Nanobody variants against a DRBM domain-containing protein

The target is a DRBM domain-containing protein from Sistotremastrum, possibly just one domain of it.

Target sequence: MDRLKTAIKEYTFSTSRNYLDQVNELAQQKQIDLTWGESRNGPNHDVVWQAWPIVAGKAYPDYNRAGKNIQEAKRNSAQEMISIQGTETK

Starting nanobody, numbered sequentially along the chain rather than by an antibody scheme: QVQLQESGGGLVQAGGSLTLSCAVSGLTSSIKAMGWFRQAPGKEREFVAAISSSGDSTYYTDSVKGRFTISRDNAKNTVFLQMNSLKPEDTAVYYCAALNYDYEWFRTRTGAYIYWGQGTQVTVSS

Structure prediction before any mutation:
């Protein structure tokens, strides 16, 4: 996670592109093993998707975020990983 | 890791009061909201109340408004549910839950909460 946090701090994210795609690309460029945990939670009529980063085989549930679908959950998780910098400048 | 432990459940007569407590330990800085849910026999787990990590925002299901109050003690990492004017239909196992992401749509949904306590039984006799 530390290598990925450093890479995120140094990277200029484009607002015209999906943050999830940019985080995945950045991890690939830095040769950091990034995958995503996924789960489908709740009753069938009210499903919530959960997603979290898995970095070098270790899950980081502090970045677990929910979504109405799995892609939204992953985007929200990736955005939290980025917003550490934004939170500091609030 | 976040760990939640409920206490304060028990048997009470209709019209009575109980206070439930939820002790929170571990990486508490990751928690953005806390909620109480309940599950009666043969029913789905349902939303009762939620509070933001700041304590500024509270939310209640309609059936408990005016009777239940959620609060928190930030110094002790403890969340409370004050239950007044209890009715037999309030009988359930009550669960404390934590959400690491505070957004209105997710607050009332069991699937959005990732940390859960073991539950505490509340029984309201008529």
């Amino acid at each position: 996670m530390d290598r990925l946090k450093t890479a995120i701090k140094e990277y200029t994210f484009s607002t015209s592109r999906n943050y999830l795609d940019q985080v995945n690309e950045l991890a690939q460029q830095k040769q950091i093993d990034l995958t995503w945990g996924e789960s489908r939670n709740g009753p069938n009529h009210d499903v919530v998707w959960q997603a979290w980063p898995i970095v070098a085989g270790k899950a980081y549930p502090d970045y677990n975020r929910a979504g109405k679908n799995i892609q939204e959950a992953k985007r929200n998780s990736a955005q939290e990983m980025i917003s550490i910098q934004g939170t500091e400048t609030k | 890791q976040v760990q939640l432990q409920e206490s304060g459940g028990g048997l009470v007569q209709a019209g009575g009061s109980l206070t439930l407590s939820c002790a929170v330990s571990g990486l508490t800085s990751s928690i953005k909201a806390m909620g109480w849910f309940r599950q009666a026999p043969g029913k789905e787990r349902e939303f009762v109340a939620a509070i933001s990590s700041s304590g500024d925002s509270t939310y209640y299901t309609d059936s408990v408004k005016g009777r239940f109050t959620i609060s928190r003690d930030n110094a002790k990492n403890t969340v409370f549910l004050q239950m007044n004017s209890l009715k037999p239909e309030d009988t359930a196992v009550y669960y404390c839950a934590a959400l690491n992401y505070d957004y209105e749509w997710f607050r009332t949904r069991t699937g959005a909460y990732i940390y859960w306590g073991q539950g505490t039984q509340v029984t309201v006799s008529s």

Nothing here was measured: all structures and all effects on binding are computational predictions.

1. The predicted affinity conferred by p.Phe106Met is about equal to that of the starting nanobody, which serves as the template, the best design so far. The mutation replaces an aromatic ring in CDR3 with a flexible thioether chain. Neither molecule can be placed reliably on the target, so there are no contacts to compare, and Phe106 stays.

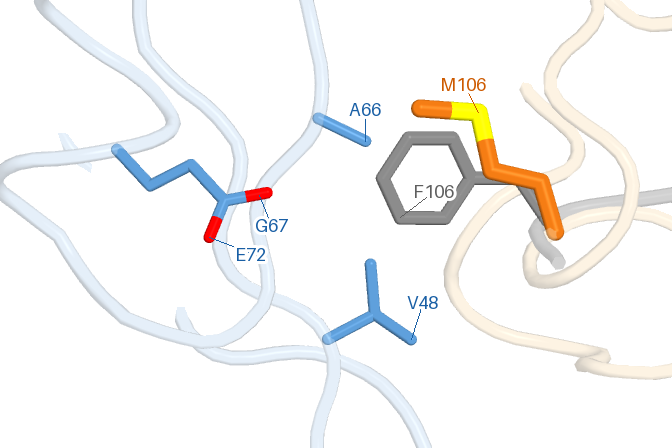
Binder mutation p.Phe106Met near target Val48, Ala66, Gly67 and Glu72, with the old side chain in gray, the new one in orange and target residues in blue. Here and below, any dashes link polar atoms that lie close in one sampled model; the discussion ignores those that don't recur across predictions.

2. In the model, p.Arg109Ser appears to boost binding. With arginine at this CDR3 position the nanobody has no dependable placement; with serine it settles on the target, and Ser109 hydrogen-bonds to target Asp46. A short hydroxyl side chain plausibly reaches the carboxylate while letting the loop sit close, which a long arginine may prevent. This variant becomes the template.

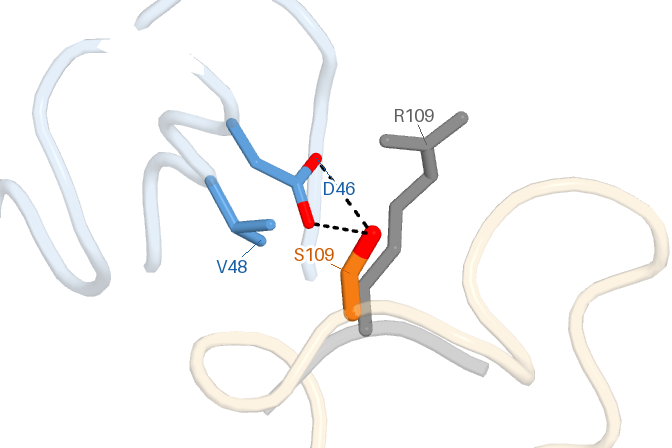
Binder mutation p.Arg109Ser with target Asp46 and Val48.

3. As for p.Gly111Tyr, the nanobody is predicted to bind the target far more loosely. In the template, Gly111 of CDR3 makes backbone hydrogen bonds to target Asn41 and Gln50, whereas the tyrosine variant has no well-defined binding mode. A main chain lying this near the target probably leaves no room for a ring. Glycine is kept.

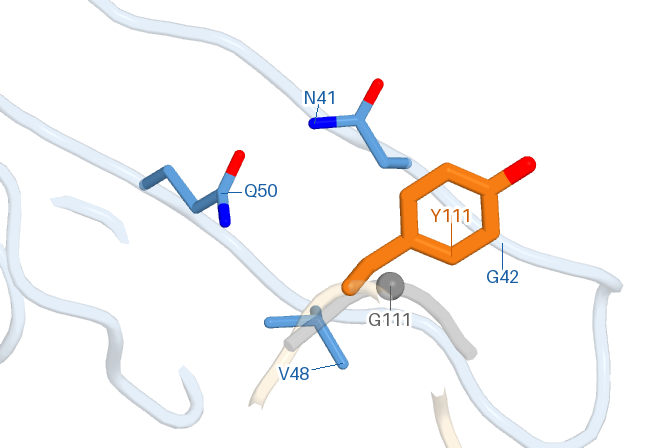
Binder mutation p.Gly111Tyr with target Asn41, Gly42, Val48 and Gln50.

4. Computed affinity for the target after p.Gly111Ala is greatly reduced. Alanine adds only a methyl group, yet the arrangement that bonds this backbone to target Asn41 and Gln50 again dissolves into uncertainty. Either there is no space even for a beta carbon, or the loop needs backbone angles that only glycine adopts easily. The template is unchanged.

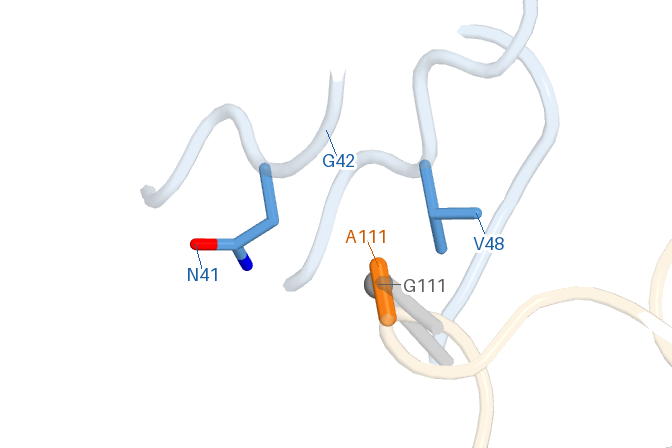
Binder mutation p.Gly111Ala with target Asn41, Gly42 and Val48.

5. The p.Tyr103Val variant is expected to bind the target worse. Tyr103, in CDR3, rests against target Ala66 and hydrogen-bonds to its backbone; with valine, the model cannot settle on a complex. Valine is short and has no polar group, so it presumably cannot supply tyrosine's combination of reach, flat surface and hydrogen bonding. Tyr103 stays.

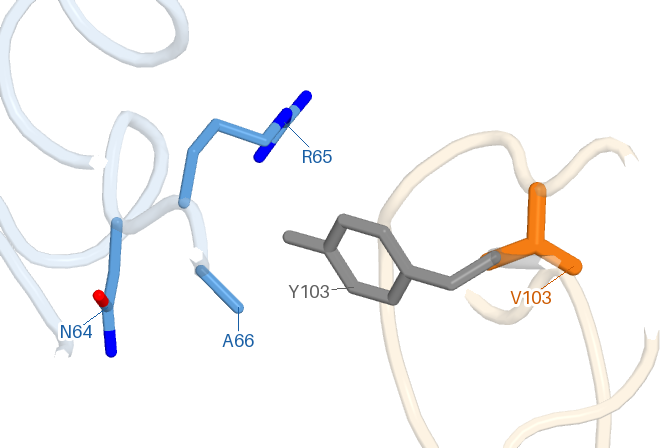
Binder mutation p.Tyr103Val, laid onto the template's pose, with target Asn64, Arg65 and Ala66.

6. Against the template, which now carries Ser109, the p.Phe106Met variant loses on predicted affinity. Phe106 lies across target Val48, Ala66, Gly67 and Lys68, and methionine leaves the docking uncertain. A broad, rigid ring likely covers these small residues and the lysine's aliphatic stem better than a flexible chain does. The same mutation was probably neutral in variant 1 because there was no defined interface to disturb. Phenylalanine is retained.

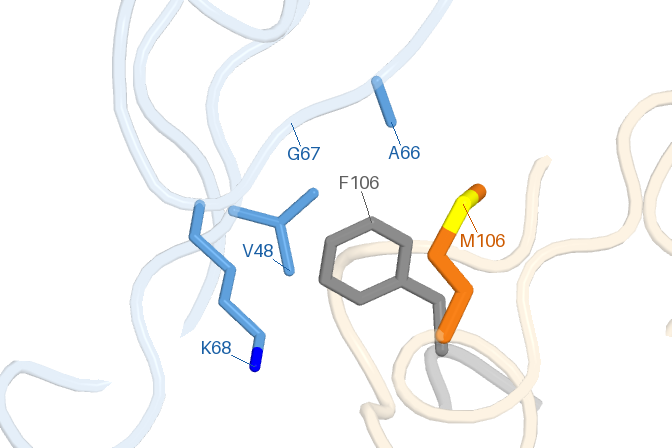
Binder mutation p.Phe106Met with target Val48, Ala66, Gly67 and Lys68.

7. The modelled affinity conferred by p.Ser109Lys trails that of the template. Lysine exchanges serine's hydrogen bond to target Asp46 for a salt bridge and leans on both Asp46 and Val48, but binder Phe106 loses its contact with target Lys68. Together with the original arginine, this suggests that a long basic side chain here displaces the loop, at a cost the charge pairing does not repay. Ser109 stays.

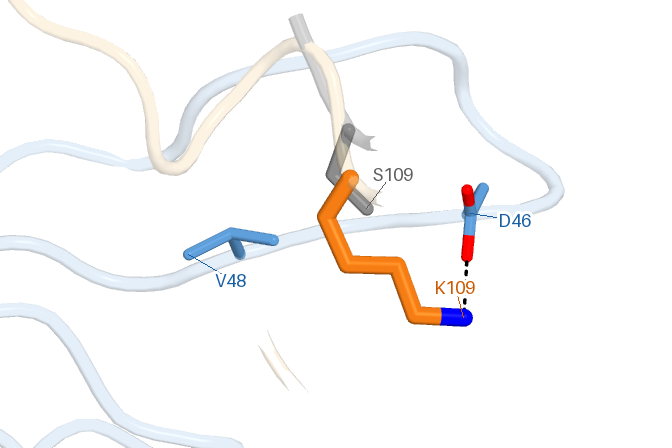
Binder mutation p.Ser109Lys with target Asp46 and Val48.

8. By prediction, p.Tyr101His appears to compromise binding. Tyr101 of CDR3 lies against target Arg65, and the histidine variant finds no reliable position on the target. An electron-rich phenol ring is a good partner for arginine, whether against the aliphatic stem or the guanidinium group. The smaller, more polar imidazole is probably a poorer one, and tyrosine is kept.

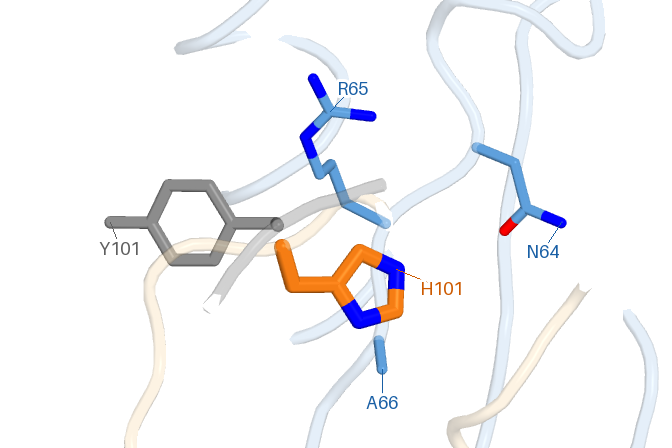
Binder mutation p.Tyr101His with target Asn64, Arg65 and Ala66.

9. With p.Gly111Ser, the nanobody is computed to bind the target much more loosely. Serine could in principle add a hydrogen bond beside target Asn41 and Gln50, but no convincing complex emerges to replace the one with glycine's backbone bonds. Aromatic, small nonpolar and small polar residues have all fared alike, which points to any side chain being the obstacle. Gly111 remains.

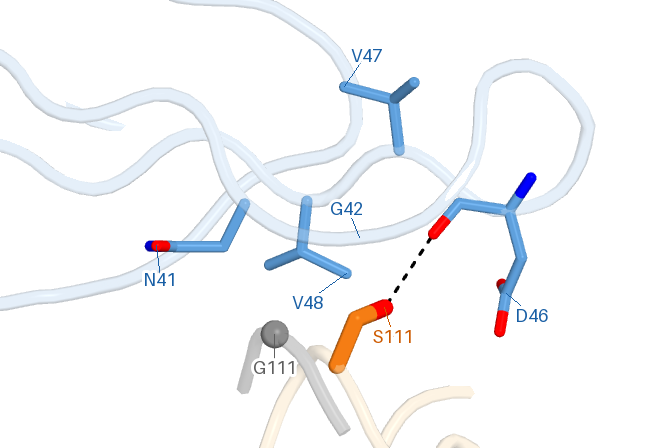
Binder mutation p.Gly111Ser with target Asn41, Gly42, Asp46, Val47 and Val48.

10. Predicted affinity after p.Tyr101Leu is sharply reduced. The tyrosine's contact with target Arg65 gives way to an undefined binding mode. Leucine is hydrophobic but neither flat nor aromatic, and it costs more than histidine did. That order suggests the arginine is best met by a ring, preferably a large one. The template keeps Tyr101.

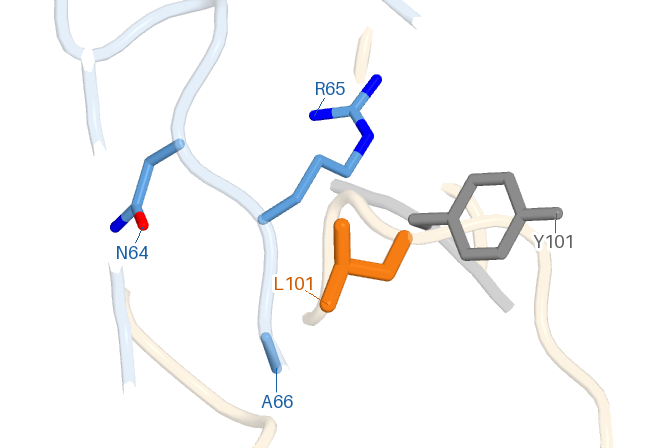
Binder mutation p.Tyr101Leu, laid onto the template's pose, with target Asn64, Arg65 and Ala66.

11. The p.Ala112Val variant is predicted to bind the target far worse. Ala112, next to the CDR3 glycine, sets its methyl group against target Val48; with valine the nanobody cannot be docked with any certainty. A larger hydrophobe might look like a natural match for Val48, but beta branching probably crowds a stretch of loop that has to lie close to the target. Alanine stays.

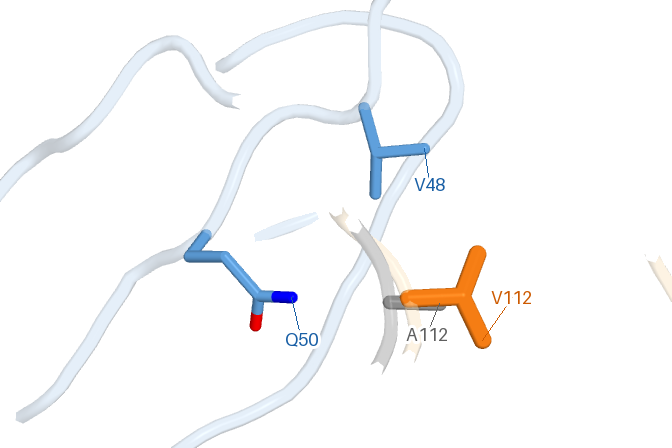
Binder mutation p.Ala112Val, laid onto the template's pose, with target Val48 and Gln50.

12. Against the template, the p.Trp105Ile variant roughly ties on computed affinity. Trp105 of CDR3 rests on target Lys68, which isoleucine only grazes. Since giving up most of that contact makes little difference, the indole seems to contribute little, perhaps because Phe106 also covers this lysine in the template. With nothing gained, Trp105 is retained.

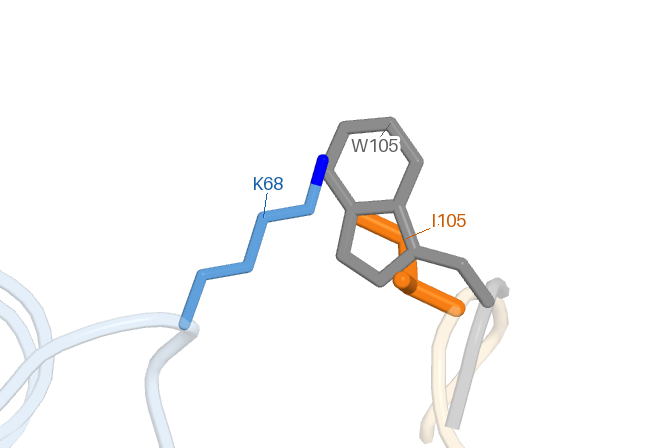
Binder mutation p.Trp105Ile with target Lys68.

13. The predicted affinity conferred by p.Ile114Ser falls short of the template's. Ile114, near the end of CDR3, brushes target Gln50 and Asn64, while serine makes no lasting contact with the target. Elsewhere, binder Glu44 comes to lie against target His45 and binder Tyr103 against target Arg65, but these gains do not compensate. Nonpolar bulk at 114 may support the loop or shelter the edge of the interface. The mutation is dropped.

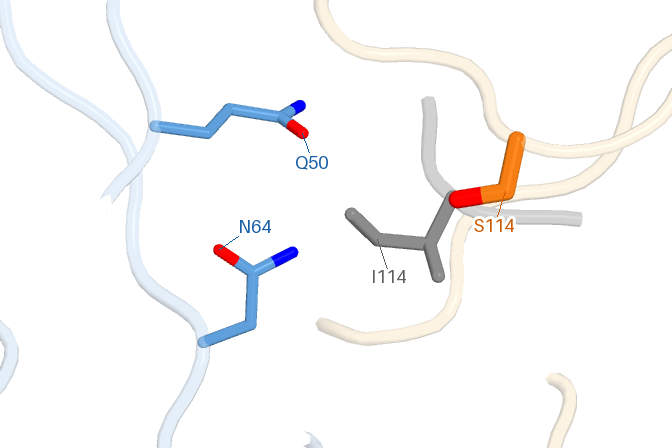
Binder mutation p.Ile114Ser with target Gln50 and Asn64.

14. In the calculation, p.Ile114Leu appears to strengthen binding. Leucine makes the same glancing contact with target Gln50 and Asn64 as isoleucine, so the contacts do not explain the gain. It keeps the nonpolar bulk that serine lacked, and moving the branch away from the backbone may let the loop sit more comfortably. This variant, with Ser109 and Leu114, becomes the template.

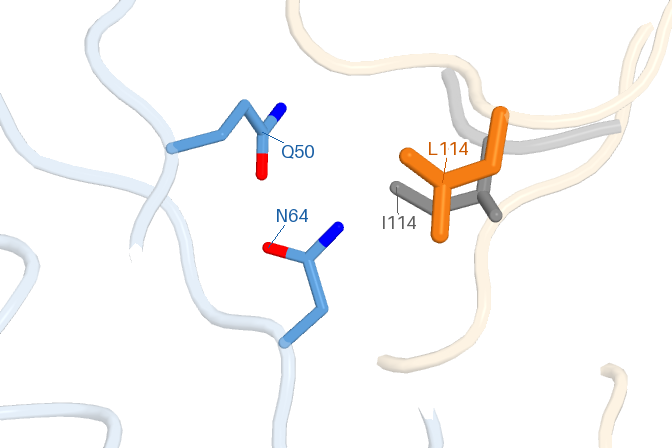
Binder mutation p.Ile114Leu with target Gln50 and Asn64.

15. Turning to p.Ala112Gln, the nanobody is expected to bind the target far more loosely. In the present template Ala112 makes only light contact with target Val48 and Gln50, and glutamine leaves the complex without a trustworthy geometry. Glutamine is polar and has no beta branch, yet it fares like valine, so size is the likelier common problem. Ala112 is kept.

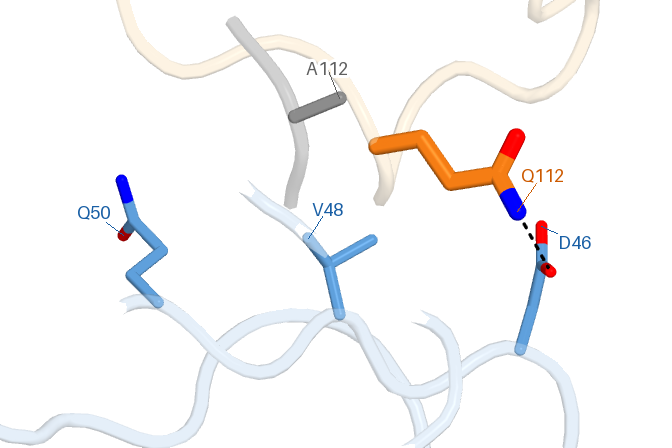
Binder mutation p.Ala112Gln with target Asp46, Val48 and Gln50.

16. Modelled affinity after p.Gly111Tyr, now made alongside Leu114, is greatly reduced. Gly111 still bonds through its backbone to target Asn41 and Gln50, and tyrosine once more leaves the nanobody's placement unresolved. The change at 114 has evidently not relaxed the need for glycine, and the template stands.

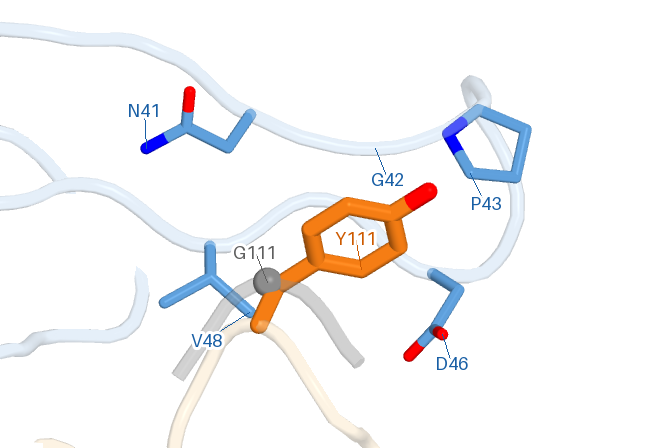
Binder mutation p.Gly111Tyr with target Asn41, Gly42, Pro43, Asp46 and Val48.

17. The p.Asp56Gly variant is predicted to bind the target better. Position 56 is in CDR2, and neither aspartate nor glycine there makes a persistent contact with the target, so the contacts offer no explanation. Removing a negative charge or easing a turn in CDR2 could help indirectly, though both ideas are conjecture. Gly56 joins Ser109 and Leu114 in the template.

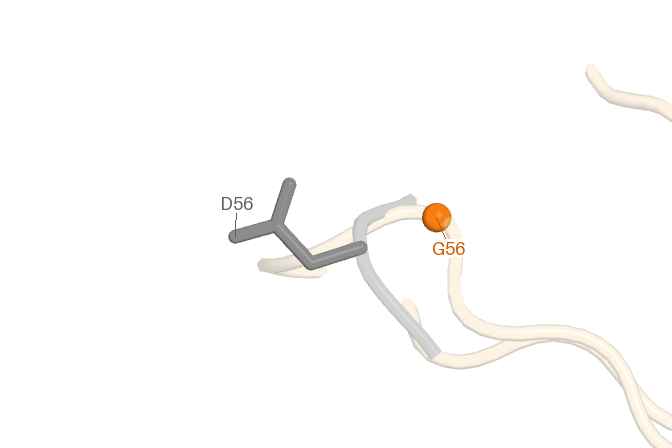
Binder mutation p.Asp56Gly, with no target residue close enough to be drawn.

18. Against the template, the p.Tyr103Asp variant loses heavily on predicted affinity. Aspartate gives up the tyrosine's contact with target Ala66 and the hydrogen bond to its backbone, and holds on to nothing else on the target. Binder Tyr101 takes over both interactions, while binder Glu44 loses its packing against target His45, which suggests that the interface has shifted. Like valine, aspartate is probably too short to stand in for the ring, and its charge is ill suited to an alanine surface. Tyr103 stays.

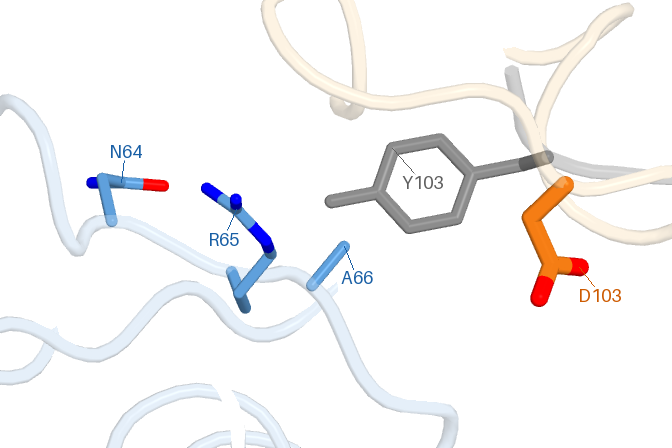
Binder mutation p.Tyr103Asp with target Asn64, Arg65 and Ala66.

The best design overall is variant 17, p.Asp56Gly/p.Arg109Ser/p.Ile114Leu. It is predicted to bind far better than the starting nanobody, although confidence in its modelled interface is only moderate.

Final sequence: QVQLQESGGGLVQAGGSLTLSCAVSGLTSSIKAMGWFRQAPGKEREFVAAISSSGGSTYYTDSVKGRFTISRDNAKNTVFLQMNSLKPEDTAVYYCAALNYDYEWFRTSTGAYLYWGQGTQVTVSS

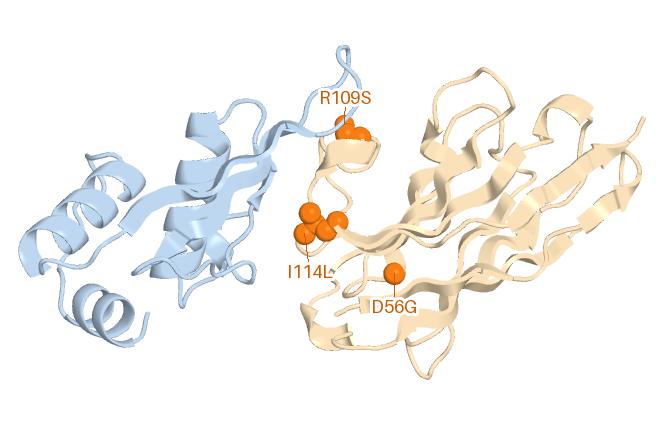
The final complex, with the target in pale blue, the binder in pale orange and the side chains that differ from the start as orange spheres.

The predictions favor a binder that lays CDR3 closely over the target's strands and adjoining loops, with aromatic side chains along the stretch from target Asn64 to Lys68. Binder Tyr101 meets Arg65, Tyr103 covers Ala66 and bonds to its backbone, and Phe106 spans Val48, Ala66, Gly67 and Lys68. Smaller or non-aromatic replacements at these positions all lower predicted affinity once the interface is defined. Trp105, on target Lys68, is more forgiving and tolerates isoleucine.

Facing target Asn41, Asp46, Val48 and Gln50, the preference is for small residues: serine at binder position 109 to bond with Asp46, glycine at 111 so that the backbone can reach Asn41 and Gln50, and alanine at 112 beside Val48. At the margins, the model prefers leucine at 114 and glycine at 56, for reasons the contacts do not reveal. Binder Asn100 also hydrogen-bonds to the backbone of target Asn64, and framework Glu44 lies against and bonds to target His45, but neither was mutated, so their importance is untested.

The changes to avoid, by these predictions, are any side chain at 111, extra bulk at 112, loss of the rings at 101, 103 or 106, a small polar residue at 114, and a long basic residue at 109, even when it offers a salt bridge to target Asp46.